The target was the melibiose operon regulatory protein from Eubacteriales, possibly a single domain of it.

Target sequence: MSKSYFLRLFRRYMGTTPYNYLVNFRITQAKELLVLTDHSVSEIAQKVGFGDASNFSTRFAKATGQSPLQYRKSALKPVEGAR

Starting binder: SDEEFERALEEAAEAAEAGDFGLDPKDIKALKIFEAFQESFRLLGKVYGVPDEVFSLTLEEKAAMTPEERVSKALELARAIERAIEADEAAQ

Structure prediction before any mutation:
Amino acid sequence: MSKSYFLRLFRRYMGTTPYNYLVNFRITQAKELLVLTDHSVSEIAQKVGFGDASNFSTRFAKATGQSPLQYRKSALKPVEGAR
Amino acid sequence: SDEEFERALEEAAEAAEAGDFGLDPKDIKALKIFEAFQESFRLLGKVYGVPDEVFSLTLEEKAAMTPEERVSKALELARAIERAIEADEAAQ
Repeated sequence: MSKSYFLRLFRRYMGTTPYNYLVNFRITQAKELLVLTDHSVSEIAQKVGFGDASNFSTRFAKATGQSPLQYRKSALKPVEGAR
Repeated sequence: SDEEFERALEEAAEAAEAGDFGLDPKDIKALKIFEAFQESFRLLGKVYGVPDEVFSLTLEEKAAMTPEERVSKALELARAIERAIEADEAAQ
């Protein structure tokens, strides 16, 4: 399979480039750590490869619409009124 | 074949989308999301020449890891592909 053909299919089905897909993957790993561990935002930022907590928080919010702490709180609390 | 590749990409995209379906965020959901990304990484690795055995962890092996160990392994796989992409571009 040619690289050009692969890249066309990847964009068609995944909606992004391989590089951006890998960046989004790091955000997905941060979501996992926020839910499954009690690590600080700073520790998570370091573990998923962002330079500092501020940069991580900004990129996380851009990608998900929530800060890392907002995401953790909503994932760990019962959804009020949702049934 | 190219048809198998298209099907594998479609399945990976569906699994990634399904990962936000209000499923319990415990190990099962995390493992399904990881599996979907692992398949995408396997396909990327094939194009860029990363050996298949890098992506060969079983579901049982993944479930035996702590959440931190799974994240570290997943980031290791992503970095292996990023290095292969960068090396390919440098050789252009």

All structures and binding outcomes here were computed, and none has been tested by experiment.

## Candidate 1

Swapping in A to G at position 74 made the binder a stronger one in the prediction. In the binder's fourth helix, A74 had rested against target F25, whereas glycine only grazed that ring. Glycine usually costs helix stability, so the gain suggested that even a methyl group crowded this spot. The candidate became the incumbent.

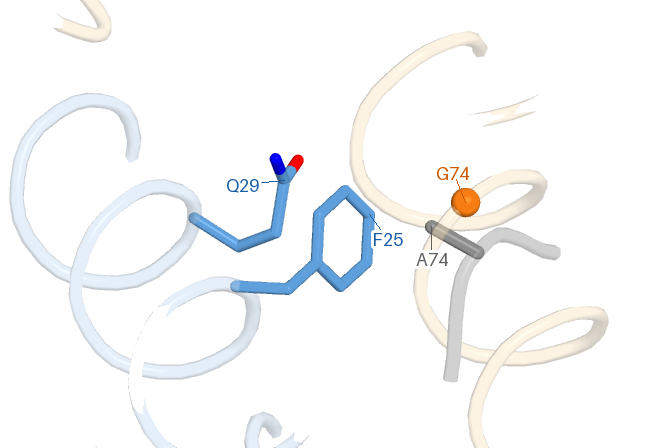
A to G at position 74 beside target F25 and Q29, with the old side chain in gray, the new one in orange and target residues in blue. Only one of the repeated predictions is pictured each time, with dashes for its possible hydrogen bonds; the text follows the consensus of the predictions, so the two can differ.

## Candidate 2

When A to L at position 16 and L to F at position 23 went in together, predicted affinity rose. Neither original residue had kept a steady hold on the target. Now L16, in the first helix, reached target Y21, and F23, in the following loop, lay against target T28 and E32. The larger hydrophobic side chains probably buried more surface, though their contributions could not be separated. Both were carried forward.

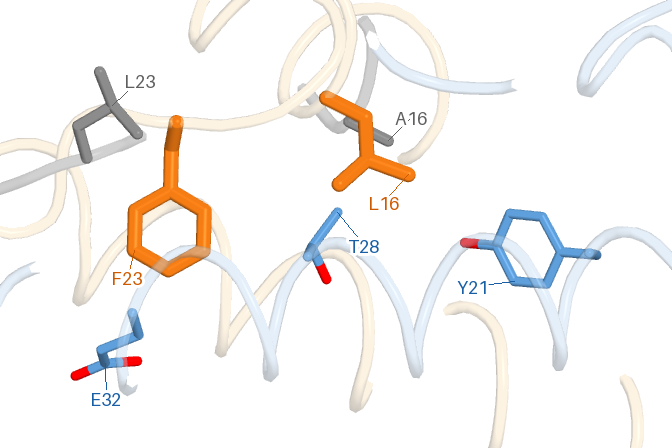
A to L at position 16 and L to F at position 23 with target Y21, T28 and E32, the old binder overlaid on the new pose.

## Candidate 3

The variant with F to N at position 41 was predicted to bind worse and was dropped. From the second helix, F41 had covered target Y21, L22 and F25. Asparagine kept only Y21, adding a hydrogen bond to it, and binder L16 lost touch with that tyrosine. The new polar bond seemed a poor trade for an aromatic ring on a hydrophobic patch.

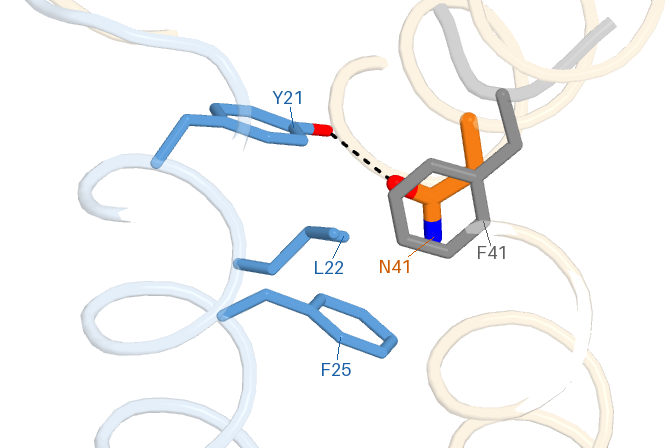
F to N at position 41 with target Y21, L22 and F25.

## Candidate 4

L to Q at position 75, placed in the incumbent, shifted predicted binding favorably. Leucine in the fourth helix had packed against target V48. Glutamine preserved that contact and added a hydrogen bond to target R26. Its methylenes and amide tip likely suited a site with both greasy and charged neighbors. This candidate became the incumbent.

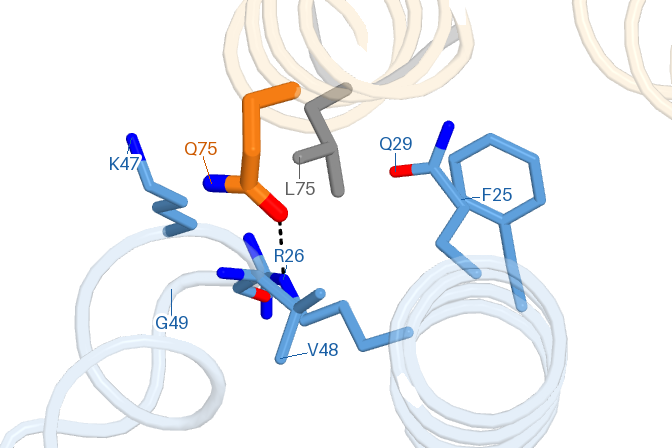
L to Q at position 75 among target F25, R26, Q29, K47, V48 and G49.

## Candidate 5

Predicted binding under L to Y at position 44 was severely impaired. Tyrosine met the same target residues from the second helix as leucine had: F6, F10 and P18. Elsewhere, binder E6 lost its hydrogen bond and packing with target Y13, and binder L9 left target F6, while new contacts appeared around positions 23 and 71. The ring may have been too large for the pocket and displaced the first helix. L44 stayed.

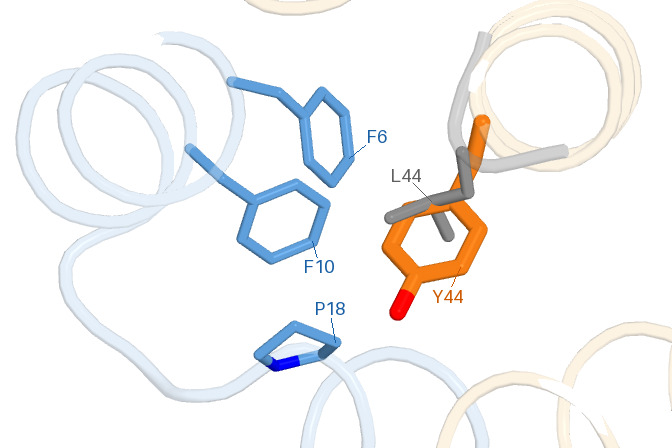
L to Y at position 44 with target F6, F10 and P18.

## Candidate 6

After S to E at position 40 and E to Q at position 68, modeled binding deteriorated sharply. S40, in the second helix, had packed against and hydrogen-bonded to target Y21, and E68, in the fourth, had done likewise with target H39. The variant could not be placed reliably on the target, so its contacts were unknown. A longer, charged side chain beside Y21 was a plausible problem, but neither edit was tested alone. Both were discarded.

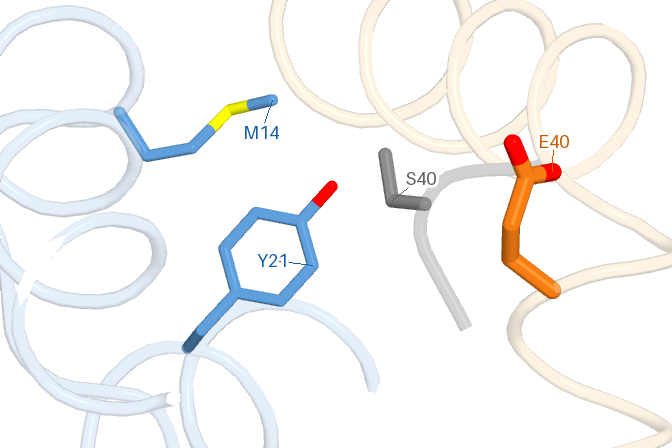
S to E at position 40 near target M14 and Y21, with the variant overlaid on the earlier design's pose.

## Candidate 7

With L to I at position 44 and V to L at position 71 swapped in, the binder ended up weaker in the model. I44 still met target F6, F10 and P18, but binder L9 and L43 lost contact with F6. In the fourth helix, L71 kept target Q29 and L33 and gained a backbone hydrogen bond with Q29, but gave up target K47. Binder E68 also lost its bond to target H39. Either change in branching could have disturbed the fit, and neither was kept.

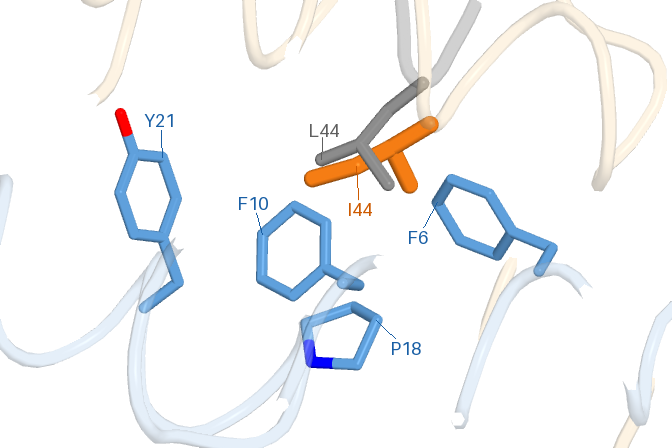
L to I at position 44 with target F6, F10, P18 and Y21.

## Candidate 8

When F to N at position 41 was tried again, now alongside Q75, predicted affinity fell. Asparagine bonded to target Y21 through both side chain and backbone, yet again abandoned target L22 and F25. Binder L16 lost Y21, and L9 and L43 lost target F6. The repeat reinforced the inference that hydrogen bonds could not replace the ring's packing. F41 stayed.

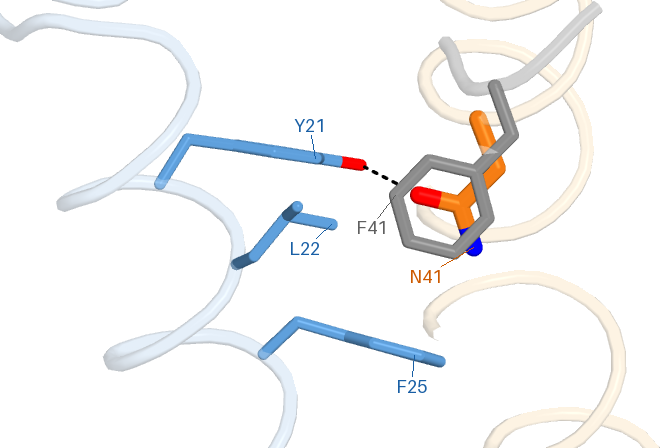
F to N at position 41 beside target Y21, L22 and F25.

## Candidate 9

The variant with F to M at position 41 bound worse in the prediction and was set aside. Methionine reached target Y21, L22 and F25, just as phenylalanine had, although binder L16 lost Y21 and L43 lost target F6. Taken with the asparagine results, this suggested that the site favored a broad, rigid ring and that hydrophobicity alone was insufficient.

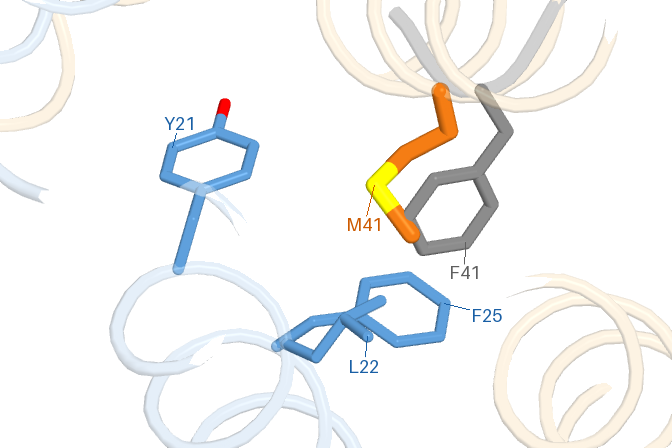
F to M at position 41 with target Y21, L22 and F25.

## Candidate 10

L to V at position 9 and E to Q at position 89 together shifted predicted binding unfavorably. From the first helix, binder L9 had spanned target F6, L9, F10, Y13 and M14, whereas the shorter valine reached only Y13. Near the end of the fourth helix, Q89 lost the hydrogen bond that E89 had made to target Y19. Binder E6 also exchanged target Y13 for Y5. The lost hydrophobic packing looked important, but the pairing left the blame uncertain. The incumbent stood.

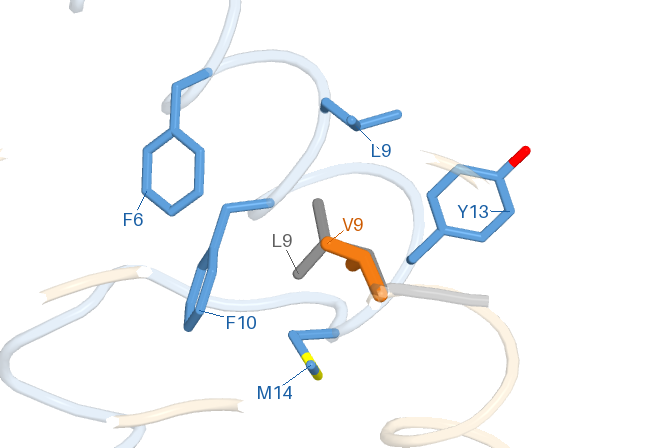
L to V at position 9 with target F6, L9, F10, Y13 and M14.

## Candidate 11

Binding under S to A at position 40 was predicted to be impaired. Alanine still touched target Y21 but could not form serine's hydrogen bond. With no other contact changing, the result pointed to the hydroxyl as a real contributor. S40 was retained.

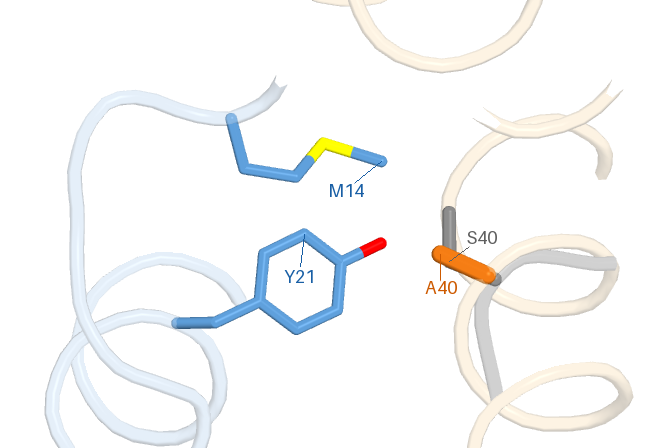
S to A at position 40 near target M14 and Y21.

## Candidate 12

Predicted binding after V to Y at position 47 remained comparable. Both side chains, late in the second helix, lay against target K3 and F6. Binder Y48 gained contact with F6 while L9 and L43 lost it, among other shifts. The position apparently had room for a ring without profiting from one, and V47 stayed.

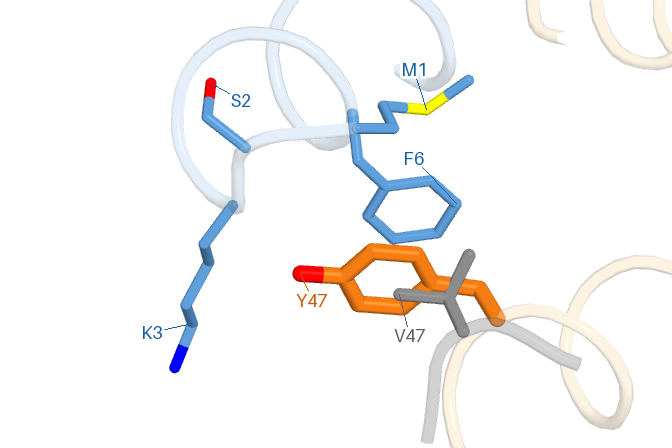
V to Y at position 47 with target M1, S2, K3 and F6.

## Candidate 13

Swapping in G to A at position 74 and E to R at position 89 left a much weaker binder in the model. The restored methyl pressed on target F25 and Q29, which glycine had only brushed. R89 lay against target Y19 without glutamate's hydrogen bond, and binder R70 lost its backbone bond with Q29. Candidate 1 had already favored glycine, so renewed crowding probably contributed, but the charge reversal may have hurt too. Neither edit was kept.

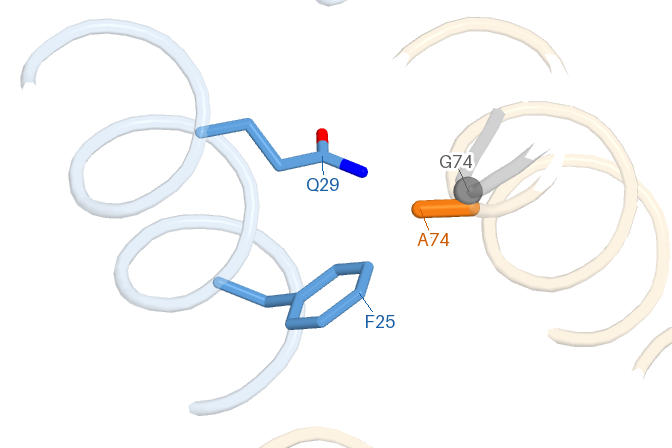
G to A at position 74 beside target F25 and Q29.

## Candidate 14

When E to G at position 68 went into the binder, predicted affinity held. Glycine gave up both packing and hydrogen bonding with H39 in a target loop, and only skimmed target L33. The H39 interaction therefore seemed to be worth little, which cast more suspicion on position 40 in candidate 6. With nothing gained, E68 stayed.

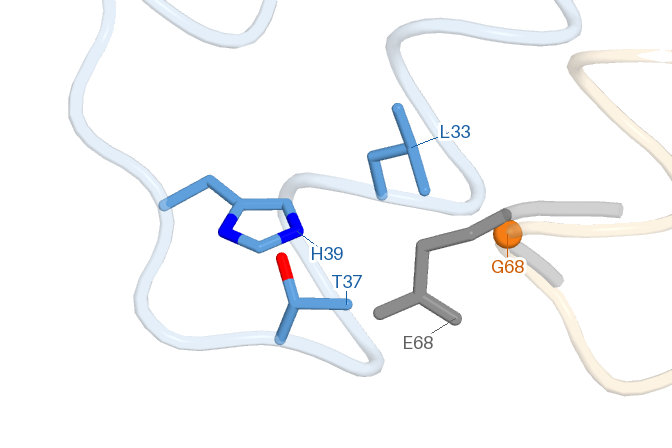
E to G at position 68 near target L33, T37 and H39.

## Candidate 15

The variant with F to Y at position 5 and F to Y at position 37 was predicted to bind better and became the incumbent. In the first helix, binder Y5 kept target M1 and F6, and in the second, Y37 kept target Y21, F25 and T28. Neither hydroxyl made a new hydrogen bond to the target. Binder D88 gained packing with target K3, and A13 lost target Y13. These contacts did not explain the gain or show which edit supplied it.

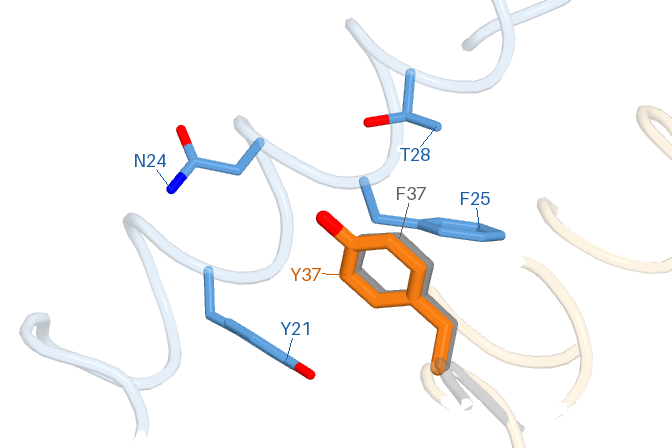
F to Y at position 37 with target Y21, N24, F25 and T28.

## Candidate 16

S to L at position 40, placed in the incumbent, shifted predicted binding strongly for the worse. Leucine touched target M14 as well as Y21, but lost the hydrogen bond. Alanine had lost the same bond at a smaller cost, so bulk probably added a penalty, which would also fit the glutamate variant. The edit was rejected.

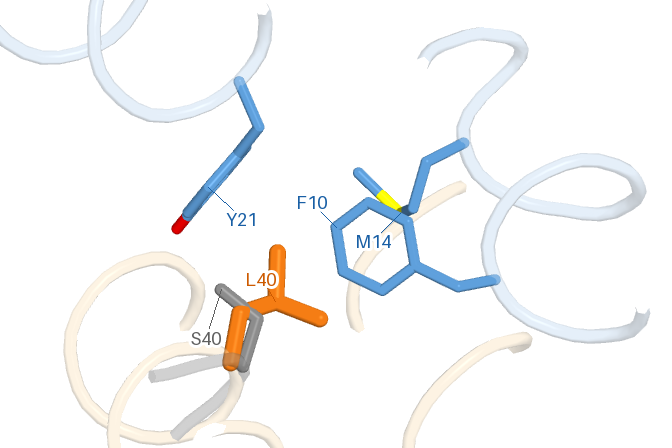
S to L at position 40 with target F10, M14 and Y21.

## Final design

The best design was candidate 15, carrying Y5, L16, F23, Y37, G74 and Q75. It was predicted to bind far better than the starting binder, with a confidently modeled interface.

Final sequence: SDEEYERALEEAAEALEAGDFGFDPKDIKALKIFEAYQESFRLLGKVYGVPDEVFSLTLEEKAAMTPEERVSKGQELARAIERAIEADEAAQ

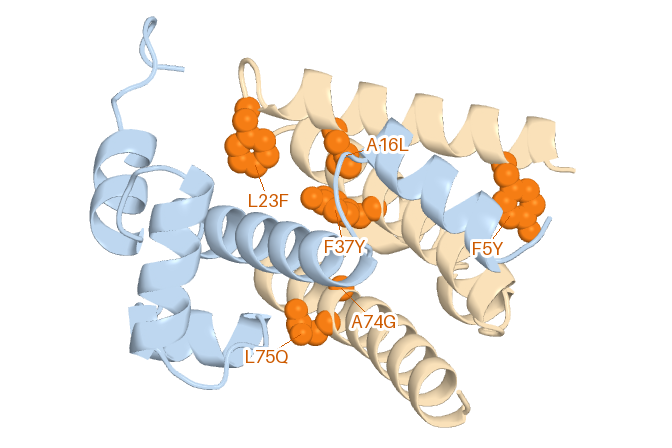
The final complex, with the target in pale blue, the binder in pale orange and the side chains that differ from the start as orange spheres.

## What the target wanted

The predictions favored closely fitted hydrophobic side chains on two target patches. Around target F6 and F10, leucines at binder positions 9 and 44 served best, although only the tyrosine at 44 was tested alone. Around target Y21, L22 and F25, position 41 needed phenylalanine over asparagine or methionine. L16 with F23, and Y5 with Y37, helped as pairs, though F23 kept no steady target contact in the final model.

The predictions also favored small or polar residues in particular places: serine at 40 to bond with target Y21, glycine at 74 to leave room for target F25, and glutamine at 75 to bond with target R26 and the backbone of V48. Positions 47 and 68 each tolerated a very different side chain. The clearest things to avoid were added bulk at 40, 44 and 74, removing the hydroxyl at 40, and trading the ring at 41 for hydrogen bonds. Both variants that replaced E89 also did worse, but each carried a second edit, so its importance remained unresolved.